Designing a minibinder for a DUF6950 domain-containing protein

How can a binder cover greasy side chains without stranding the charged groups beside them? This site on a DUF6950 domain-containing protein from Pseudomonadota mixes the two, and a charge taken out of water generally needs a new partner. Every structure and binding outcome here is computed, not measured.

Target: MELERRRVATEKTLTRYRGKAFDWKTGVTCVHLARVHLKNMGHKPQTMPRVRSALAAKRALKDNGWDSVQAMLDTMLPRIAPAQMLLGDLAVLRGDSGLDAVFICAGPLKVFGWREDAPELVVLDIDLTEISAAWRV

Starting binder: MTKEEKIEILRKAAKQMEDVYELYFEKGQLKDAEQLLSKIASDVEDISDKAFLMLASLASFIKINYGNPDYKKVEKDMKDIVEMIDKVIKEVQ

This is the structural model for those sequences.
């Protein structure tokens, strides 16, 4: 069943990153989170070079022809309305420091990922108005 | 969170699953059952990723299928959730 498949894959992702701090040096970043999750969902995402800073990440995106993380995701996945998200879909929330933070849908109005003001990966309750973009995984 | 606090939350969650069953099967209040499942999911989200996602997944399933319920699947999933909560209690002890 599709929802059960989504739950199992999302559990793999959440369990892997629960309690982990965002860390450019070890590559524990929101892009890495998204790529691992896409693999868990059965996708074959493009390999990207490891980057050690937000500025290096922006340069790597631009070198590949993407002005943003959202532009990158648009090449890989269908964009959907935030209200259409299912467990395992991707979201970008408003208001990060120049890189879009990528979150994974964990259920009705719940996402997980790294927030700018939190040291470790968090599960968040969200309002749909906080979501700037979403993609079907 | 202390071991005792985790166990209290989990036992409450297991008890509340009886209320979910009543809402869904006895009262036919599918939306209220979904909302209670979502609350229980929030209560356990820092204790067990598996229990959390099982609860959230069932809540999503009920919401998607308000117009065409699958009573056998919902009943089975509720049983599986209670069994998972019991397992997590044993692991915490």
């Amino acid at each position: 069943m599709e929802l059960e498949r989504r739950r199992v894959a999302t559990e793999k992702t959440l369990t892997r990153y629960r309690g982990k701090a965002f860390d450019w040096k070890t590559g524990v970043t929101c892009v890495h989170l998204a790529r691992v999750h896409l693999k868990n969902m059965g996708h074959k995402p493009q390999t990207m070079p490891r980057v050690r800073s937000a500025l290096a990440a922006k340069r790597a995106l631009k070198d590949n022809g993407w002005d943003s993380v959202q532009a990158m995701l648009d090449t890989m996945l269908p964009r959907i309305a935030p209200a259409q998200m299912l467990l395992g879909d991707l979201a970008v929330l408003r208001g990060d420091s120049g890189l879009d933070a990528v979150f994974i849908c964990a259920g009705p109005l719940k996402v997980f990922g790294w927030r700018e003001d939190a040291p470790e990966l968090v599960v968040l309750d969200i309002d749909l108005t906080e979501i700037s973009a979403a993609w079907r995984v | 969170m202390t071991k005792e606090e985790k166990i209290e939350i989990l036992r409450k969650a297991a008890k509340q699953m009886e209320d979910v069953y009543e809402l869904y099967f006895e009262k036919g209040q599918l939306k209220d059952a979904e909302q209670l499942l979502s609350k229980i999911a929030s209560d356990v989200e820092d204790i067990s990723d598996k229990a959390f996602l099982m609860l959230a997944s069932l809540a999503s399933f009920i919401k998607i299928n308000y117009g065409n319920p699958d009573y056998k699947k919902v009943e089975k999933d509720m049983k599986d959730i209670v069994e998972m909560i019991d397992k997590v209690i044993k692991e915490v002890q």

The binder lays its third helix across target Leu14, Ala106 and Val123, with target Arg7, Glu11, Arg18 and Lys110 nearby. Each round mutates the parent, the best design so far, and only improvements are carried forward.

1. Could E34D, D49Q and F52Y weaken the interaction? Prediction: Yes, they likely do. In the parent, Asp49 forms a salt bridge with target Arg18, Phe52 covers the hydrophobic patch, and Glu34 grazes target Pro108. The variant cannot be placed reliably, and no single mutation can be blamed.

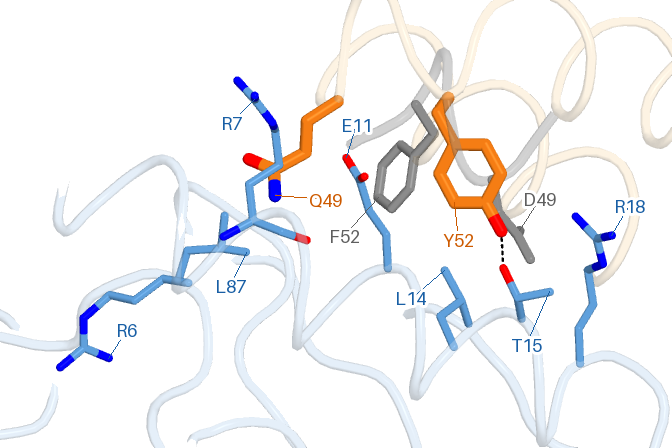
F52Y and D49Q near target Leu14 and Arg18, with old side chains gray, new ones orange and target residues blue. Dashes in these pictures mark polar contacts in a single prediction; the description keeps to bonds found in a majority of the models.

2. Does F52Y alone cost any binding? Prediction: Yes, binding drops. Binder Phe52 nestles against target Leu14, Ala106, Lys110 and Val123. Tyrosine gives no dependable model of the complex, perhaps because this largely nonpolar spot cannot accommodate its hydroxyl.

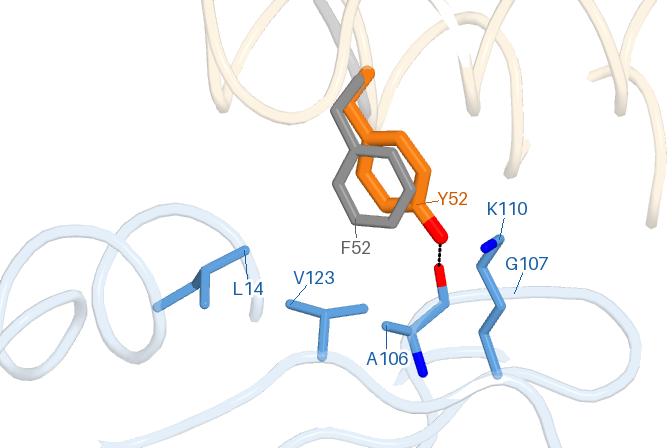
F52Y among target Leu14, Ala106, Lys110 and Val123.

3. Are S42Q, E45W and S57W worth making? Prediction: Not for binding, which stays about level. Trp45 reaches target Leu14 and Phe112, and Trp57 reaches target Leu3, Leu86 and Leu87. However, binder positions 42 and 45 give up polar bonds to target Lys110, so gains and losses may cancel. The parent stays.

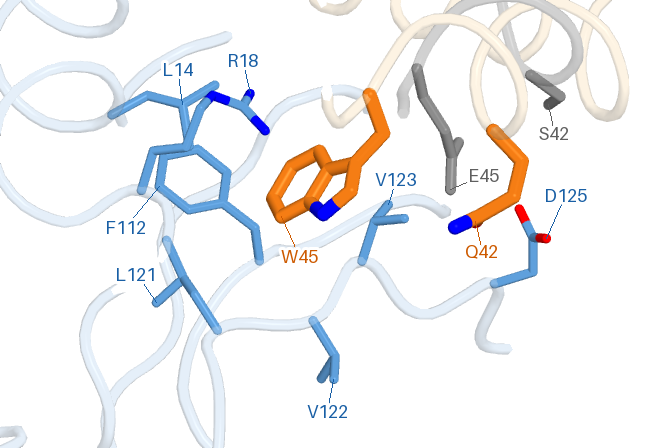
E45W and S42Q near target Arg18, Phe112 and Val123.

4. Could D49E, M54Y and A56V weaken the interaction? Prediction: Yes, probably. All enlarge third-helix residues facing the target: Asp49 at its Arg18, Met54 at its Arg7, and Ala56 skimming its Ala106 to Pro108. Crowding is plausible, but the variant's placement is uncertain.

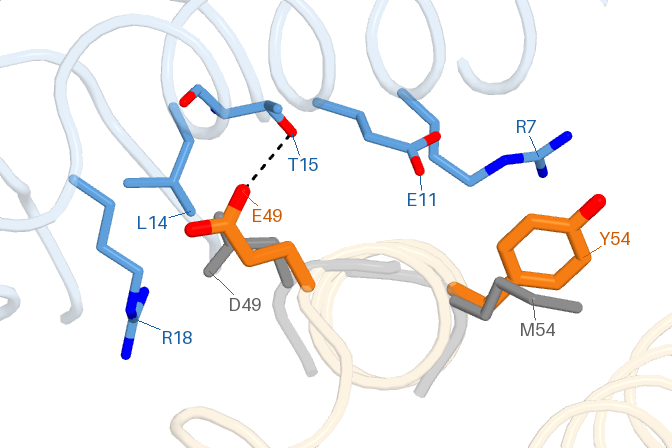
D49E and M54Y near target Arg7, Leu14 and Arg18.

5. Does D49Y cost any binding? Prediction: Yes, binding falls. Tyrosine replaces the carboxylate that pairs with target Arg18 with a bulky neutral ring. Lost charge or added size could be responsible, as no trustworthy bound structure emerges.

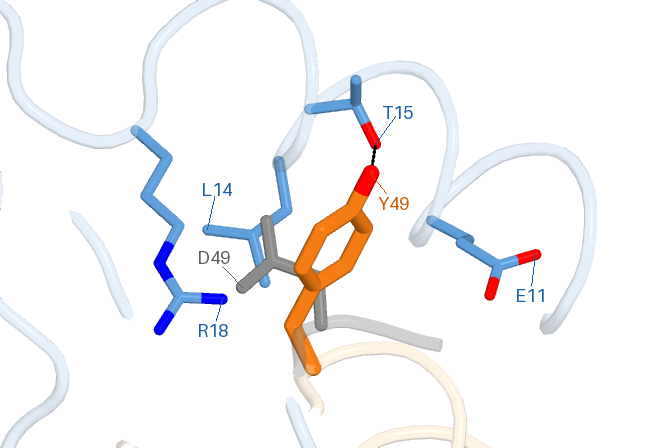
D49Y beside target Leu14, Thr15 and Arg18.

6. What about I64W, is it worthwhile? Prediction: Probably not; binding declines. Ile64, on the binder's third helix, only brushes target Leu86. That slight contact does not explain the decline, and the variant has no clear docking position.

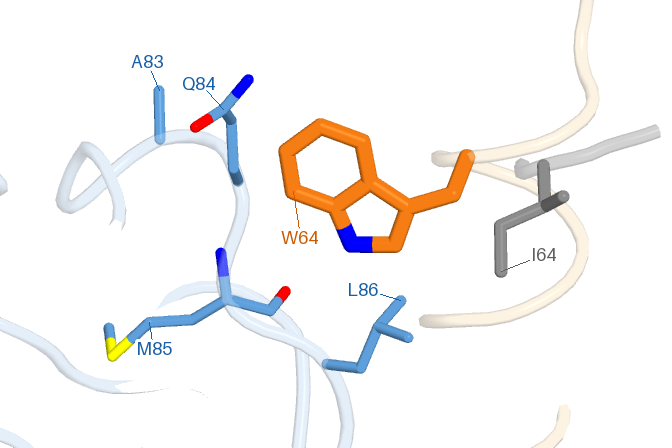
I64W near target Met85 and Leu86.

7. Could S38D, L53F and F61K weaken the interaction? Prediction: Yes, that is likely. Binder Leu53 fits between a target helix and target Ala106, Phe61 rests on target Leu3, and Ser38 grazes target Lys110. Extra bulk or new charges may disturb these contacts, though the resulting arrangement is unresolved.

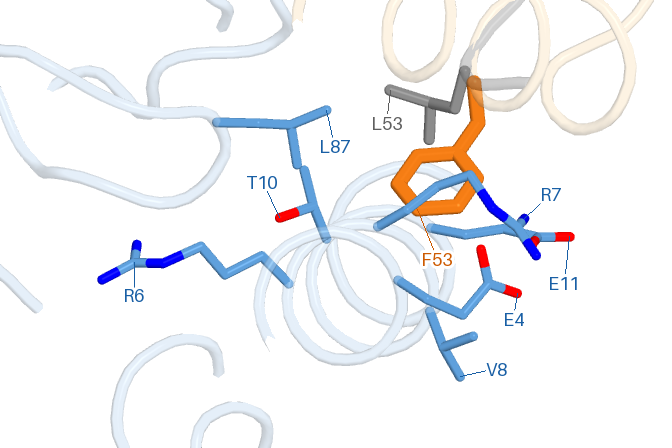
L53F overlaid on the parent's pose, near target Arg7, Thr10 and Glu11.

8. Does L53E cost us anything? Prediction: Yes, binding weakens. Binder Leu53 touches target Arg7, Thr10, Glu11, Leu14 and Ala106. The variant cannot be positioned with confidence, but glutamate would presumably bury a charge close to the target's own Glu11.

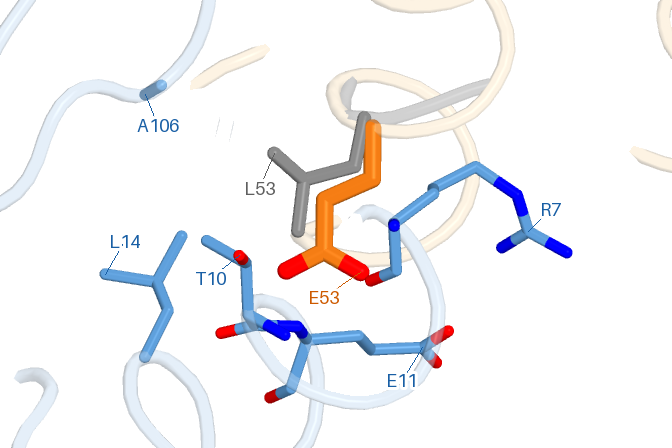
L53E overlaid on the parent's pose, among target Glu11, Leu14 and Ala106.

9. Are E45P, M54R and M84E worth making? Prediction: Probably, yes; a large gain in binding is expected. Pro45, in a loop, gives up the salt bridge to target Lys110 but keeps the backbone hydrogen bond to target Arg18. Binder Ser38 now hydrogen-bonds to Lys110, and Ser42 to target Asp125. Arg54 lies against target Arg7 despite their like charges, and Glu84 makes no steady contact. Proline may stiffen the loop, but this round cannot apportion credit. All three enter the new parent.

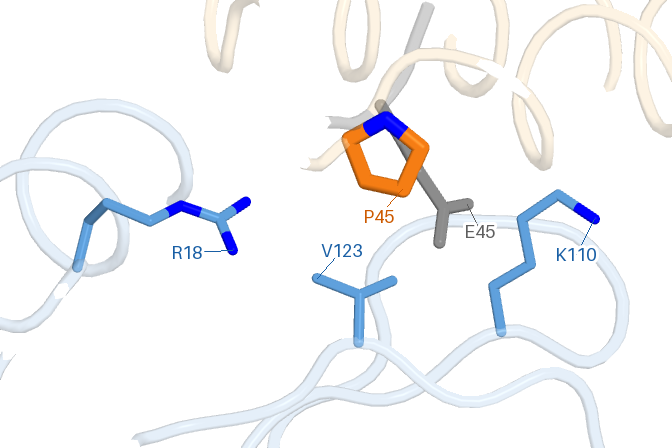
E45P near target Arg18, Lys110 and Val123.

10. Could A59Q weaken the interaction? Prediction: Unlikely; it should strengthen it. Like alanine, glutamine at this third-helix position touches target Pro108. Binder Lys63 joins it there and Lys50 gains a salt bridge to target Glu11, although Ser42 loses its bond to target Lys110. The longer side chain may seat the helix better. This variant becomes the parent.

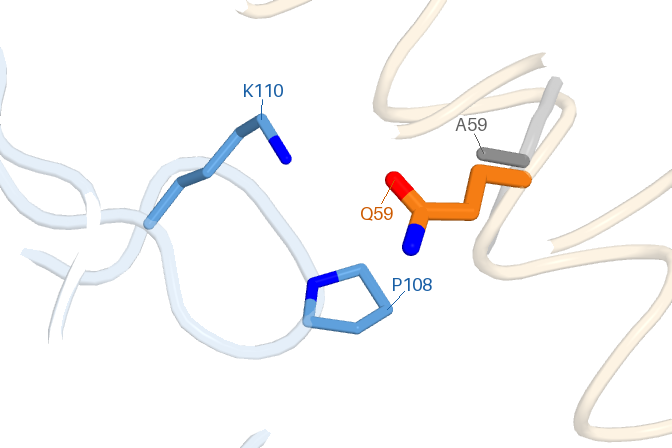
A59Q beside target Pro108 and Lys110.

11. Do D49Q, F52L and F61Y cost any binding? Prediction: Yes, some is lost. Gln49 hydrogen-bonds to target Thr15 and Arg18 but forms no salt bridge. Leu52 no longer reaches target Leu14 or Val123, and Tyr61 only skims target Leu3. Any of these changes could contribute.

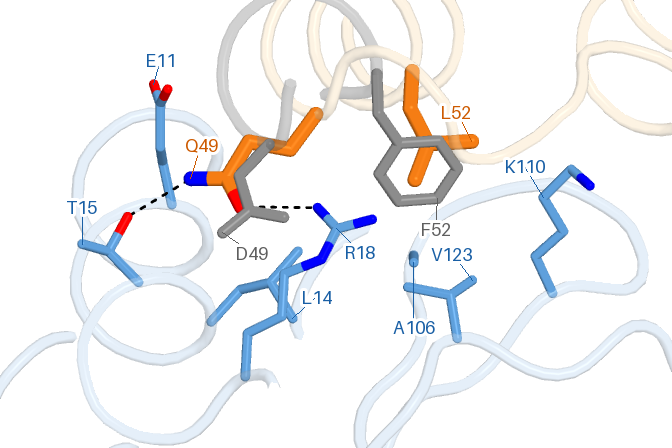
D49Q and F52L near target Leu14, Arg18 and Val123.

12. Is the reversal P45E worth it? Prediction: Probably not; binding falls. Glu45 regains its salt bridge to target Lys110 but sits near the negative target Asp125. Binder Ser38 loses its bonds to Lys110, and Ser42 switches from Asp125 to Lys110. This suggests that proline helps by allowing a better serine network.

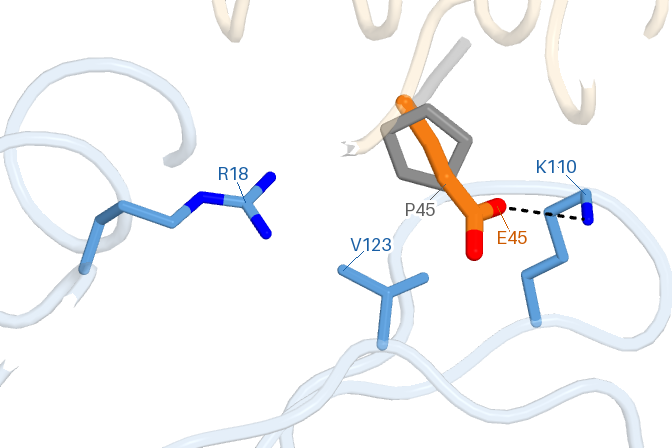
P45E near target Arg18, Lys110 and Val123.

13. Could P45E, F52Y and F61S weaken the interaction? Prediction: Yes, greatly. The first two were each unfavorable alone, and F61S removes the ring that covers target Met1 and Leu3. The penalties may accumulate, though there is no reliable complex to inspect.

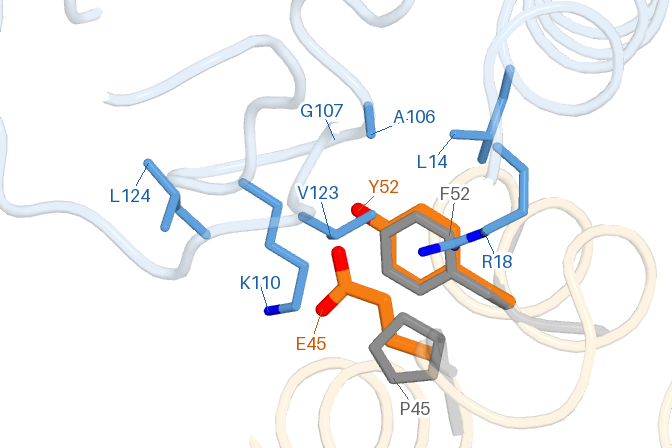
F52Y and P45E overlaid on the parent's pose, near target Leu14, Arg18 and Lys110.

14. Does D49E cost any binding? Prediction: Yes, a great deal. Glu49 keeps the salt bridge to target Arg18 and the contact with target Leu14, but leaves target Thr15. That hardly explains so large a drop; the extra methylene may strain the fit.

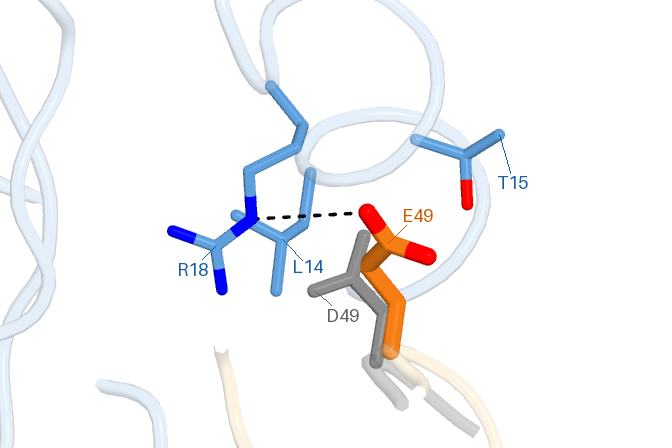
D49E beside target Leu14, Thr15 and Arg18.

15. Would S42A, S60P and F61M pay off? Prediction: Probably not; binding falls steeply. Ala42 lacks the hydroxyl for bonding to target Asp125, and Met61 replaces the ring on target Met1 and Leu3. Pro60 may kink the third helix where serine met target Leu3 and Pro108. With the binder's placement in doubt, these remain guesses.

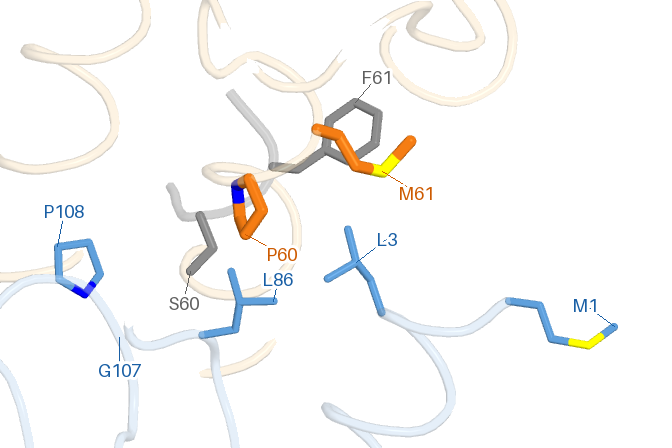
S60P and F61M near target Met1, Leu3 and Pro108.

16. Could D49A weaken the interaction? Prediction: Yes, severely. Ala49 still touches target Leu14 but cannot pair with target Arg18. Binder Pro45 and Asp46 also lose their bonds to Arg18, and Lys50 its bridge to target Glu11. Asp49 therefore seems to organize its neighbors.

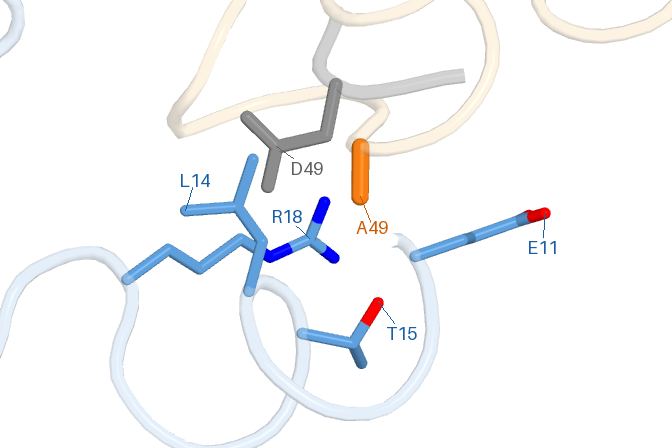
D49A near target Glu11, Leu14 and Arg18.

17. Does S57N carry a cost? Prediction: Yes, binding decreases. Asn57 keeps serine's contact with target Arg7 and adds target Leu3 and Leu87, while binder Ser60 loses Leu3. The amide may be a poor match for those leucines.

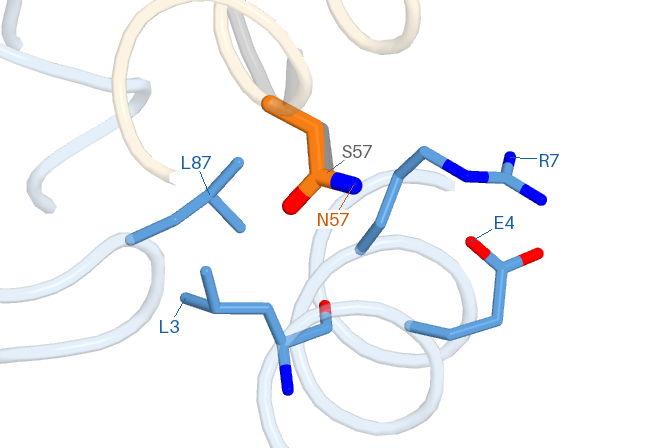
S57N among target Leu3, Arg7 and Leu87.

18. Is Q59S worth making? Prediction: Probably not; binding drops sharply. Serine still touches target Pro108, and binder Ser42 regains its bond to target Lys110, but Lys50 loses its bridge to target Glu11. The alanine version also lacked that bridge, suggesting that short side chains seat the helix differently. The size of the drop is unexplained.

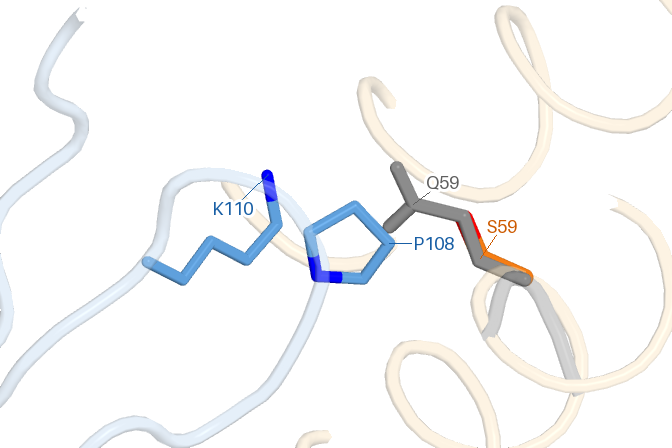
Q59S beside target Pro108 and Lys110.

The best design is the one from round 10, carrying E45P, M54R, A59Q and M84E. Its interface is modelled with confidence, and it is predicted to bind far better than the start.

Final binder: MTKEEKIEILRKAAKQMEDVYELYFEKGQLKDAEQLLSKIASDVPDISDKAFLRLASLQSFIKINYGNPDYKKVEKDMKDIVEEIDKVIKEVQ

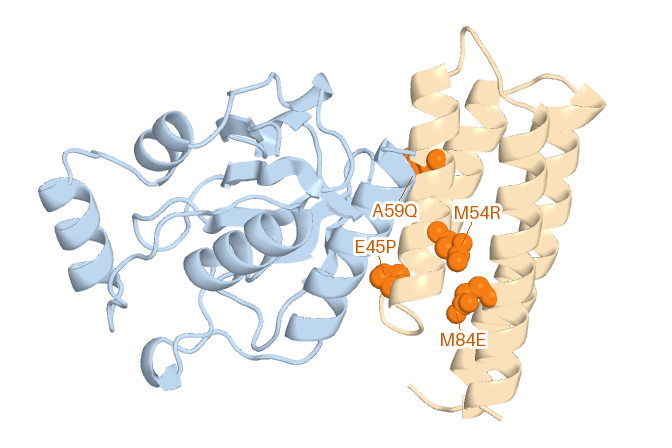
The final complex, with the target pale blue, the binder pale orange and side chains that differ from the start as orange spheres.

What does this target want from a binder? The predictions favor a helix with a hydrophobic center, Phe52 and Leu53, against target Leu14 and Ala106. Beside it they favor aspartate at binder position 49 to pair with target Arg18. Length appears to matter as well as charge, since glutamate is a poor substitute.

Around that center, they favor proline in the binder's loop at 45, with Ser38 and Ser42 bonding to target Lys110 and Asp125, and glutamine at 59 against target Pro108. Binder Phe61 covers target Met1 and Leu3, but its position, like 54 and 84, was never varied alone.

The predictions argue against a hydroxyl on binder ring 52, negative charge at 45 or 53, a short side chain at 59, asparagine at 57 and tryptophan at 64. Touching more of the target does not by itself improve predicted binding.